Designing a minibinder against a SnoaL-like enzyme from Inhella

The surface covered by the binder combines an aromatic patch, loops rich in serine, proline and aspartate, and an extended stretch near the target's C-terminus. The target is a putative SnoaL-like aldol condensation-catalyzing enzyme from Inhella, possibly one domain of it, and the binder is a 91-residue helical miniprotein. All structures and outcomes here are computer predictions rather than measurements, with binding judged by a model's score for the interface.

Target sequence: MDCQALEAEDLLRQFWQLANTQQWTAMGQLLDPGLRYEVPQTREFITGREGFVDFFATWPQPWRVEVERCIAQGDQLAVQMSFHDDSGSPMTCVGFYELAGGRIRRIVEYWPVNYEPPARHSAHVQRLP

Starting binder: MIDFESEKVQKIMKKVLSEDQQEEFKSAMRKFFEENQDLIESGDFVELQARFREALEELLAEMDDLTLIERFFLFMRFMQELQKFLRELRQ

A model of the two together, with the target as the first chain:
Amino acid sequence: MDCQALEAEDLLRQFWQLANTQQWTAMGQLLDPGLRYEVPQTREFITGREGFVDFFATWPQPWRVEVERCIAQGDQLAVQMSFHDDSGSPMTCVGFYELAGGRIRRIVEYWPVNYEPPARHSAHVQRLP
Amino acid sequence: MIDFESEKVQKIMKKVLSEDQQEEFKSAMRKFFEENQDLIESGDFVELQARFREALEELLAEMDDLTLIERFFLFMRFMQELQKFLRELRQ
């Protein structure tokens, strides 16, 4: 892992730690003023860091995000996260982040839906408990 | 069917739904399970999940005063609850 990738991963982890501790002003300082946040599954987007921070700051507590995996190359990150709250098992989120000038400029998020698979005929396919 | 009286499921609903909306939601979802008992008994989980998705999306679209994010939250949580229910049936 090169120094730039380590710095990008540290920034990403710091970003969500600030959200987890409700440090919204500090969280916003890690965002580019013209941030673009997108959820292609719903065709929704937010433009601007203030709107992004307000959206997350107003979601009913308690909740937190755990960064499960972060893979960085240059100013690009692929991130697997789990969203935790008091209403069920964690939800998985996969996101792609772009950095510019040491700040997050773009986030694209996908929220996979849990489902029960069809019956499998292969003995090699096993299931976690 | 999903146990709509469980503490866990009630917490999901209470996060974004009023008491009246919770009763409307539970009524519609119980009706779904009643109307689709044959799929549950036959184990046609692919078709059951497809129908549940459609019924849930339609129900959430009809409920007044929900933001898009609140609808997405309920959608994700209840698809998760359905998968858990089906997983338990398969055991």
């Amino acid at each position: 892992m090169d120094c730039q990738a380590l710095e990008a991963e540290d920034l990403l982890r710091q970003f969500w730690q600030l959200a987890n501790t409700q440090q919204w002003t500090a969280m916003g300082q890690l965002l580019d003023p013209g941030l673009r946040y997108e959820v292609p599954q719903t065709r929704e987007f937010i433009t601007g860091r203030e709107g992004f921070v307000d959206f997350f700051a107003t979601w009913p507590q308690p909740w937190r995000v755990e960064v499960e995996r972060c893979i960085a190359q240059g100013d690009q990150l692929a991130v697997q996260m789990s969203f935790h709250d008091d209403s069920g098992s964690p939800m998985t989120c996969v996101g792609f982040y772009e950095l510019a000038g040491g700040r997050i400029r773009r986030i694209v998020e996908y929220w996979p839906v849990n489902y029960e698979p069809p019956a499998r005929h292969s003995a090699h396919v096993q299931r976690l408990p | 069917m999903i146990d709509f009286e469980s503490e866990k499921v009630q917490k999901i609903m209470k996060k974004v739904l009023s008491e009246d909306q919770q009763e409307e939601f539970k009524s519609a979802m119980r009706k779904f399970f009643e109307e689709n008992q044959d799929l549950i008994e036959s184990g046609d989980f692919v078709e059951l999940q497809a129908r549940f998705r459609e019924a849930l999306e339609e129900l959430l679209a009809e409920m007044d005063d929900l933001t898009l994010i609140e609808r997405f939250f309920l959608f994700m949580r209840f698809m998760q609850e359905l998968q858990k229910f089906l997983r338990e049936l398969r055991q």

Binder helix 4 runs from the target's Phe55, Trp59 and Trp111, past the Asp85–Met91 loop, to the stretch around Glu116. Helices 1 and 3 flank it. Each step edits the running best, initially the starting binder, and is compared with it.

Step 1. Lys11Phe/Val46Phe/Leu68Glu/Phe73Arg greatly reduces predicted binding. The model cannot place this variant reliably, so only the old contacts offer clues. Binder Leu68 lies against target Glu44, where another glutamate could be repelled, and binder Phe73 gives target Trp59 a nonpolar partner that arginine may replace poorly. Neither edit can be singled out from the four.

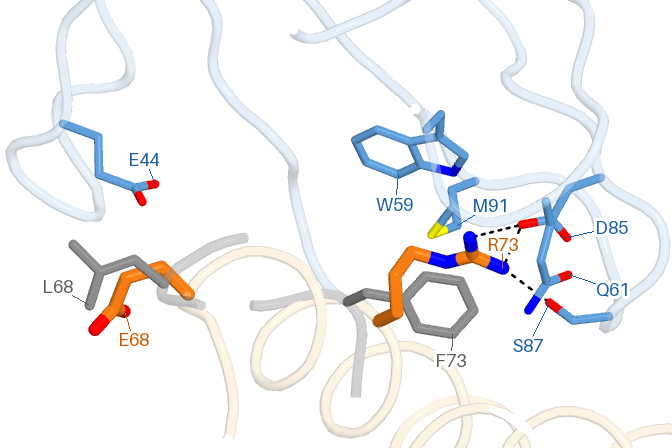
Phe73Arg and Leu68Glu near target Glu44, Trp59 and Asp85, with old side chains gray, new ones orange and target residues blue. Dashes in these pictures mark polar contacts in a single prediction; the discussion ignores those that don't recur across predictions.

Step 2. Lys11Arg/Ile12Val/Gln83Asp/Arg90Lys is far inferior by the score, and its placement is uncertain. In the running best, binder Gln83 hydrogen-bonds to target Glu116, and binder Arg90 forms a salt bridge with the same residue. Aspartate would bring a like charge toward that glutamate, while lysine keeps arginine's charge but offers fewer hydrogen-bond donors. Either could contribute.

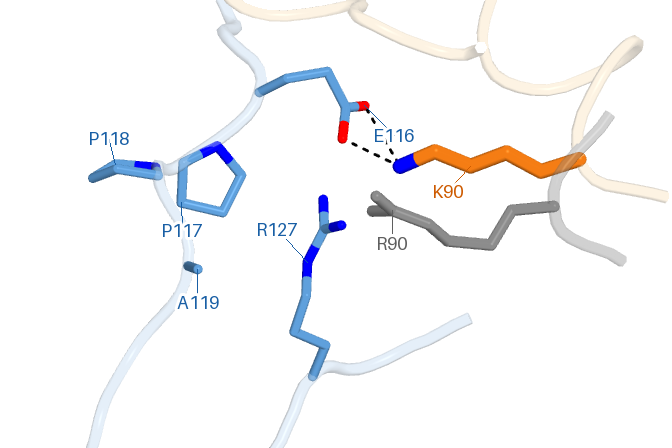
Arg90Lys beside target Glu116, Pro117 and Arg127.

Step 3. With Lys11Glu/Lys15Pro/Arg77Met/Arg90Gln, predicted binding is sharply reduced. No dependable complex emerges. The edits remove the positive charges through which binder Lys15 pairs with target Asp85 and Asp86, Arg77 with target Asp85, and Arg90 with target Glu116. Proline may also disrupt helix 1, so both charge and fold are plausible causes.

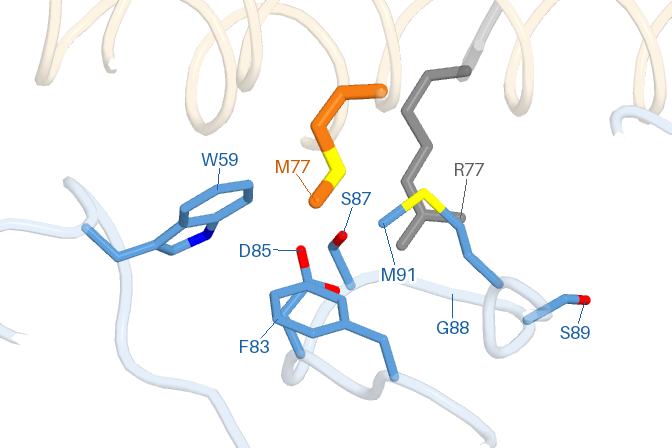
Arg77Met beside target Asp85, Ser87 and Met91.

Step 4. Val46Ile/Phe75Tyr/Met76Lys/Arg77Gln is much inferior by the score. Again the binding geometry is unresolved. Binder Met76 sits among target Met91, Trp111 and Val113, a nonpolar pocket where burying lysine would probably be costly. Glutamine at binder position 77 also gives up the salt bridge to target Asp85.

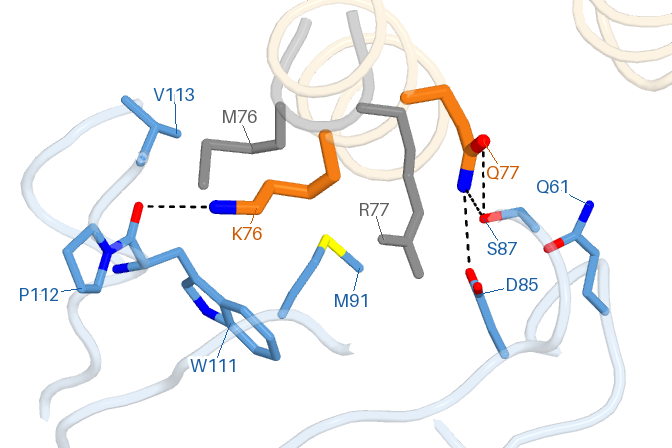
Arg77Gln and Met76Lys near target Asp85, Met91, Trp111 and Val113.

Step 5. Lys8Asn improves predicted binding and gives a new running best. At this position in binder helix 1, lysine grazes target Ser87, and asparagine grazes Ser87 and Gly88. Binder Gln80 meanwhile leaves target Ser89 and meets Asn114. A small polar residue may sit comfortably by this loop, but such slight contacts do not really explain the gain.

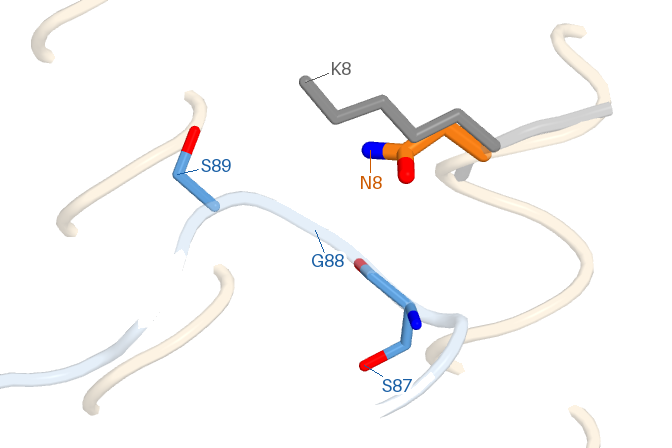
Lys8Asn beside target Ser87, Gly88 and Ser89.

Step 6. Lys11Tyr/Phe73Val/Met76Phe/Gln80Glu leaves predicted binding greatly reduced. Binder Tyr11 and Glu80 make new hydrogen bonds, to the target's Gln61 backbone and Ser89 respectively. However, Val73 no longer reaches target Met91, Phe76 loses target Trp111, and binder Lys15 loses its salt bridge to target Asp86. The added bonds may fail to compensate for a poorer fit in the nonpolar center.

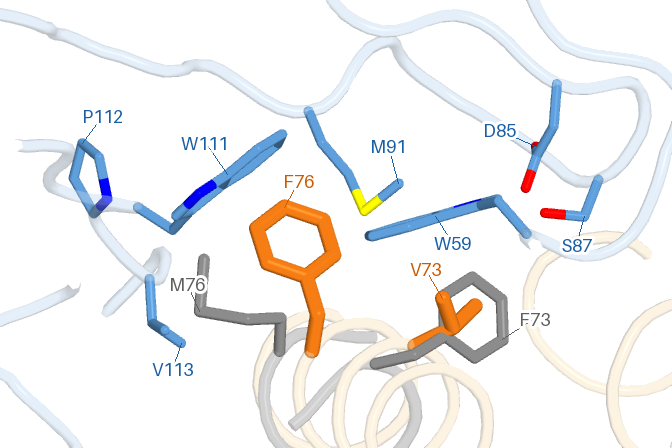
Met76Phe and Phe73Val near target Trp59, Met91, Trp111 and Val113.

Step 7. Leu68Ala/Ile69Met/Phe72Ile/Arg90Gln is inferior by the score. At the start of helix 4, binder Met69 trades target Trp59 for Tyr37 and Trp111, and Ile72 adds target Val39. At the far end, Gln90 makes no lasting contact where arginine held target Glu116 and the Pro117 backbone, and binder Gln83 also lets go of Glu116. That loosening may outweigh the new contacts, which include a salt bridge from binder Arg71 to target Glu44.

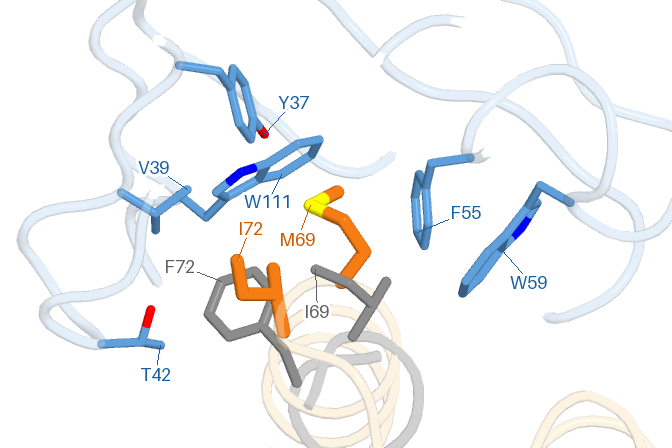
Ile69Met and Phe72Ile near target Tyr37, Val39, Phe55, Trp59 and Trp111.

Step 8. Predicted binding is severely reduced by Glu70Asp/Arg77Gln. The model finds no convincing way to seat the variant. Binder Glu70 rests against target Trp59, while Arg77 pairs with target Asp85 and hydrogen-bonds to Ser87 and the Ser89 backbone. Shorter, neutral glutamine is unlikely to reproduce that network, although shortening residue 70 may matter too.

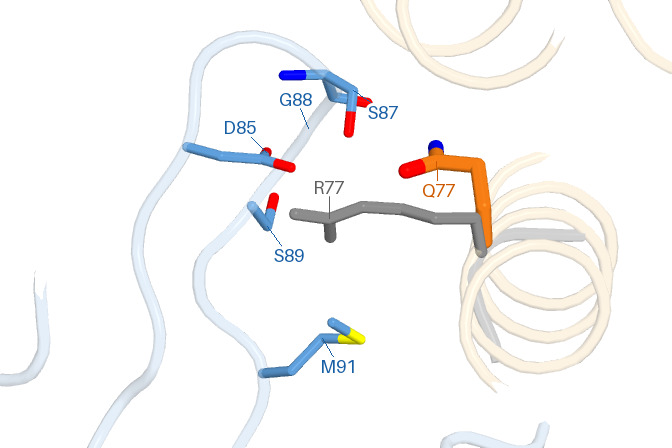
Arg77Gln, laid onto the earlier design's pose, beside target Asp85, Ser87 and Ser89.

Step 9. Gln49Lys/Arg90Trp proves far inferior by the score, with no trustworthy bound arrangement. Both edits concern target Glu116: binder Gln49, in helix 3, hydrogen-bonds to its backbone, and Arg90 pairs with its side chain. Tryptophan cannot supply a salt bridge, and putting a positive charge at position 49 does not rescue the design.

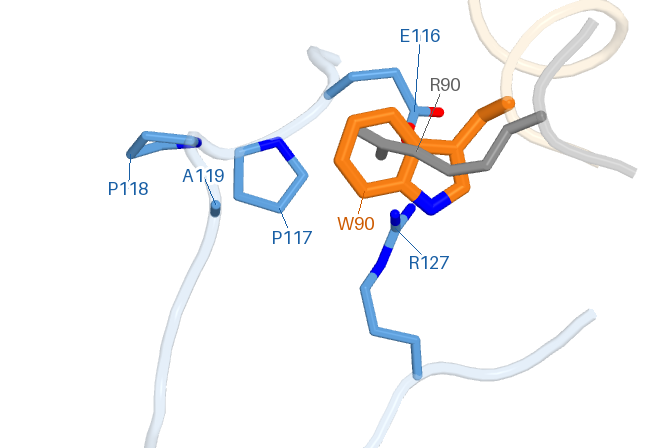
Arg90Trp beside target Glu116, Pro117 and Arg127.

Step 10. Gln83Lys alone greatly reduces predicted binding. The variant cannot be positioned with confidence. Binder Gln83 lies along target Asn114, Tyr115 and Glu116 and hydrogen-bonds to the last. Lysine might seem a natural partner for glutamate, yet designs with either charge here fare badly (compare step 2). The site probably needs the shape and hydrogen bonding of a neutral amide.

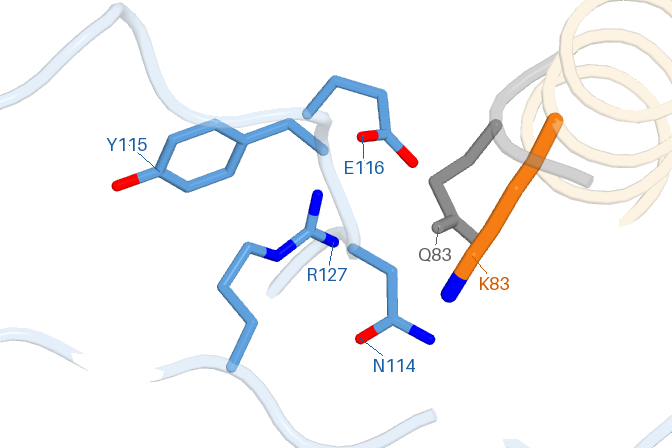
Gln83Lys beside target Asn114, Tyr115, Glu116 and Arg127.

Step 11. Thr67Ile/Ile69Ser is superior by the score, and both edits join the running best. Binder Thr67, in the loop before helix 4, has no persistent target contact, whereas isoleucine rests against target Thr58. Ser69 retains contact with target Phe55 and Trp59 and adds hydrogen bonds to the side chain and backbone of Thr58. Binder Phe72 now meets target Phe55, and Val16 meets target Pro60. The smaller, polar serine may let the helix settle against the aromatic patch.

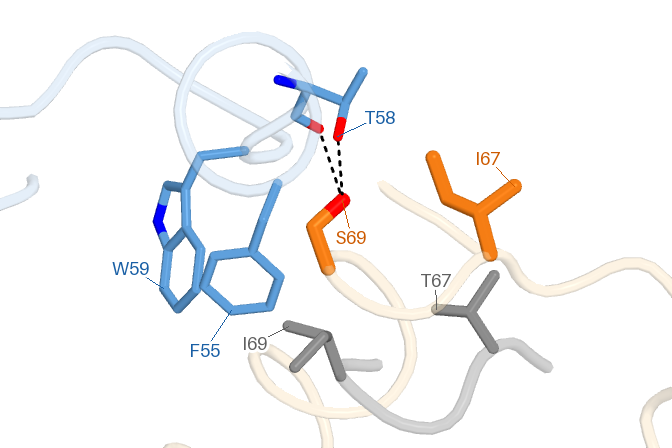
Ile69Ser and Thr67Ile beside target Phe55, Thr58 and Trp59.

Step 12. Lys11Ile/Phe72Ile/Phe75His/Arg90Gln brings a large reduction in predicted binding. Binder Phe72 spans target Phe55, Trp59 and Trp111, but the smaller isoleucine misses Trp111. Gln90 offers target Glu116 a hydrogen bond in place of a salt bridge, while Ile11 and His75 make no stable contact. Phe72Ile and Arg90Gln also appear together in step 7, which casts suspicion on them without separating their effects.

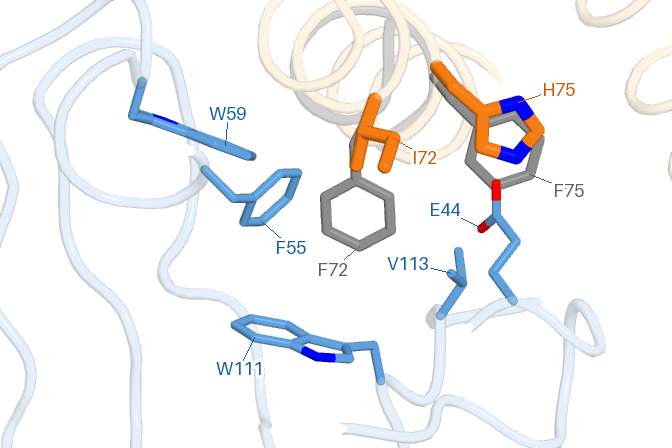
Phe72Ile and Phe75His near target Phe55, Trp59, Trp111 and Val113.

Step 13. With Leu68Tyr/Phe73Trp/Phe75Val/Met76Leu, predicted binding is improved, and all four edits are carried forward. Binder Tyr68 keeps contact with target Phe55 and adds a hydrogen bond to Glu44. Trp73 keeps target Trp59, Pro60 and Ser87, reaches Met91, and hydrogen-bonds to Asp85. Leu76 stays against target Met91 and exchanges Val113 for Trp111, while Val75 gives up only a marginal contact. Tyrosine and tryptophan each combine a ring with a hydrogen-bond donor, which plausibly suits a nonpolar patch edged with acids, though credit belongs to the set.

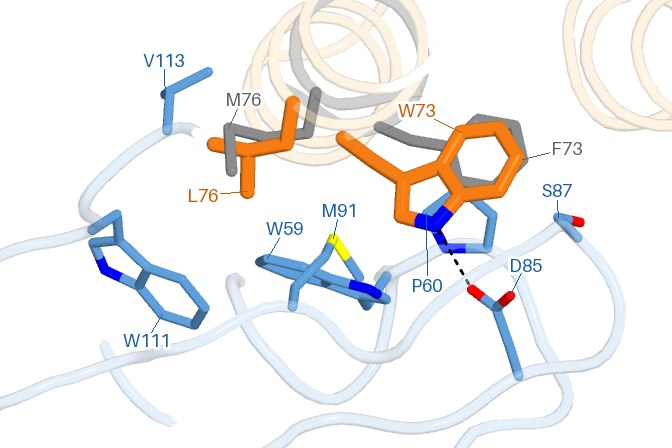
Phe73Trp and Met76Leu near target Trp59, Pro60, Asp85, Met91 and Trp111.

Step 14. Val16Gln/Arg77Tyr is far inferior by the score. Binder Gln16 loses the nonpolar contact that valine makes with target Pro60. Tyr77 hydrogen-bonds to target Asp85 and touches Met91, but lacks arginine's salt bridge and its hold on Ser87, Gly88 and the Ser89 backbone. This suggests that position 77 needs to engage the whole loop, although the effect of Val16Gln cannot be separated out.

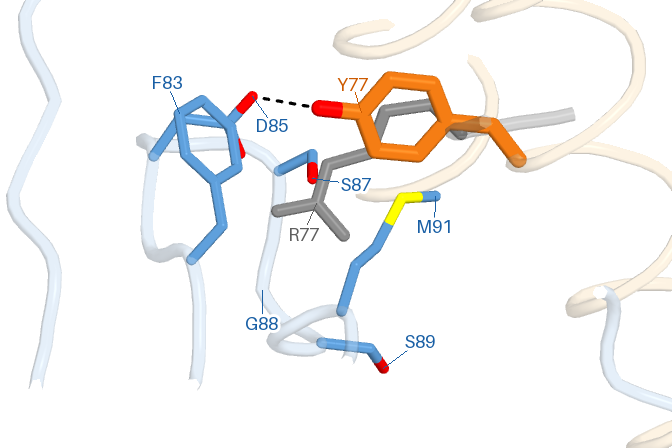
Arg77Tyr beside target Asp85, Ser87, Gly88, Ser89 and Met91.

Step 15. Asn8Lys leaves predicted binding essentially unchanged, and the running best keeps asparagine. Binder Asn8 by now hydrogen-bonds to the backbone of target Ser87, whereas lysine only brushes Ser87 and Gly88. Since this reverses step 5 at little cost, the value of that edit seems to depend on the rest of the interface.

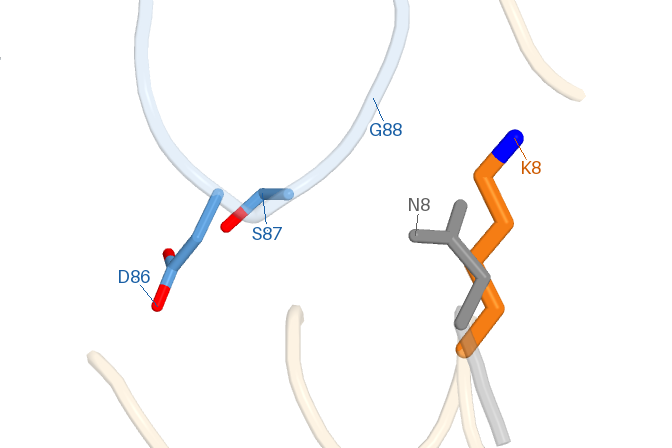
Asn8Lys beside target Asp86, Ser87 and Gly88.

Step 16. Predicted binding is reduced by Gln80Glu. Binder Gln80 hydrogen-bonds to the target backbone at Ser89 and Pro90. Glutamate bonds to the backbone and side chain of Ser89 but loses Pro90, and binder Lys15 loses its salt bridge to target Asp86, as in step 6. Unlike an amide, a carboxylate cannot donate to a backbone carbonyl, and its charge may be unwelcome by this acidic loop.

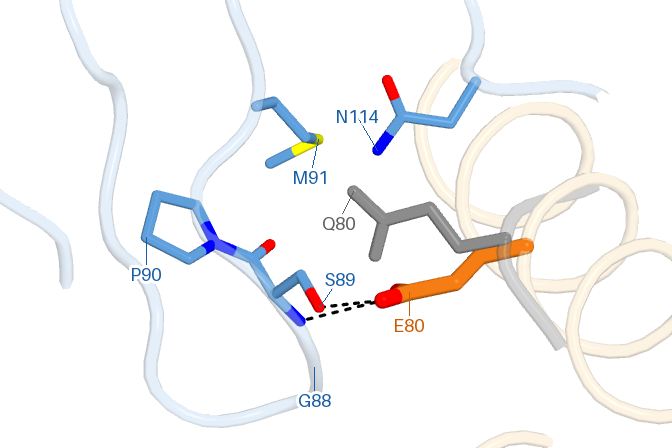
Gln80Glu beside target Gly88, Ser89 and Pro90.

Step 17. Val16Ile/Ile67Thr is markedly inferior by the score. Binder Ile16 still touches target Pro60, but Thr67 falls away from target Thr58, and binder Ser69 shifts its backbone-directed hydrogen bond from target Thr58 to Phe55. This suggests that Ile67 contributes to the gain in step 11. Crowding at position 16 remains possible, since both designs that enlarge it fare poorly.

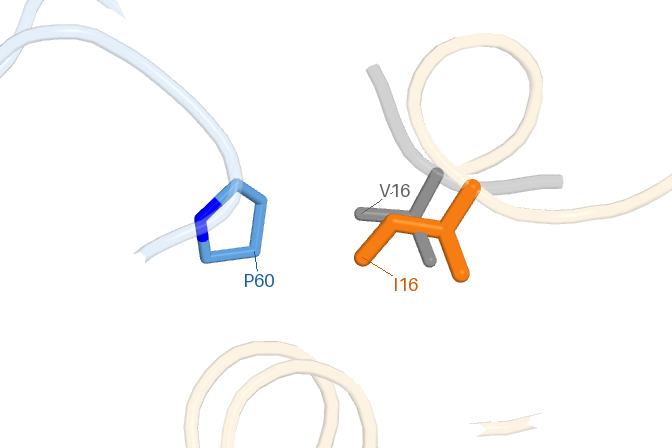
Val16Ile beside target Pro60.

Step 18. Ile12Ser reduces predicted binding. Both side chains only skim target Ser87, so direct contact explains little. Elsewhere, binder Arg77 loses its salt bridge to target Asp85 and its contact with Gly88, and binder Lys11 leaves target Asp86. Isoleucine may therefore act indirectly, bracing the helices that present these residues.

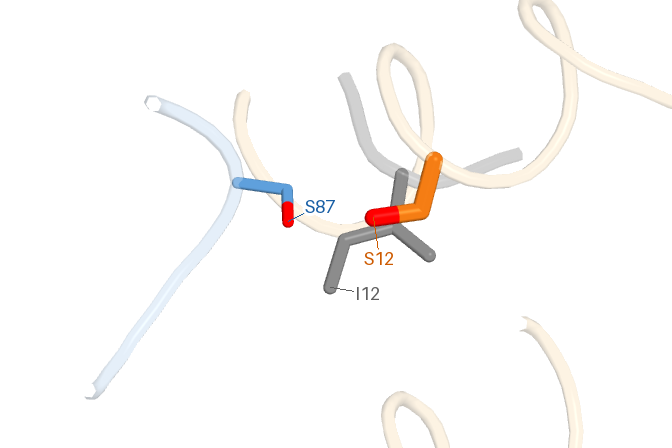
Ile12Ser beside target Ser87.

The overall best is the design from step 13, carrying Lys8Asn/Thr67Ile/Leu68Tyr/Ile69Ser/Phe73Trp/Phe75Val/Met76Leu. It is far superior to the starting binder by the score, and its interface is predicted with confidence.

Final binder: MIDFESENVQKIMKKVLSEDQQEEFKSAMRKFFEENQDLIESGDFVELQARFREALEELLAEMDDLIYSERFWLVLRFMQELQKFLRELRQ

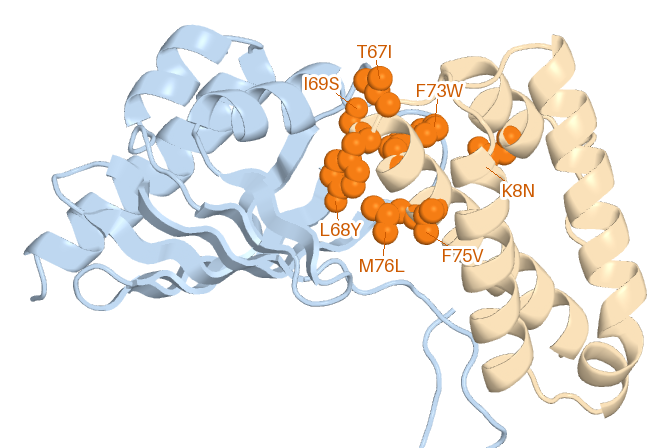
The whole final complex, with the target pale blue, the binder pale orange and the side chains that differ from the start shown as orange spheres.

Against this target, the predictions favor a nonpolar center with well-placed polar groups around it. Binder Phe72, Trp73 and Leu76 together cover target Phe55, Trp59, Met91 and Trp111, with Trp73 also bonding to Asp85. At the edge of this patch, nonpolar Ile67 and small, polar Ser69 engage target Thr58, Tyr68 donates a hydrogen bond to target Glu44, and Val16 meets target Pro60. These preferences come from combined edits, so their individual weights are uncertain.

For the target's acidic residues, the predictions favor keeping binder Arg77 at Asp85, Lys15 at Asp86 and Arg90 at Glu116. Every design replacing either arginine is inferior by the score, though each carries other edits. Single edits give firmer support for neutral glutamines at binder positions 80 and 83 and for nonpolar isoleucine at 12, while position 8 accepts asparagine or lysine in the final setting. The predictions argue against charge at 80 or 83, and more tentatively against smaller side chains at 72 and 73 or charged ones in the nonpolar center.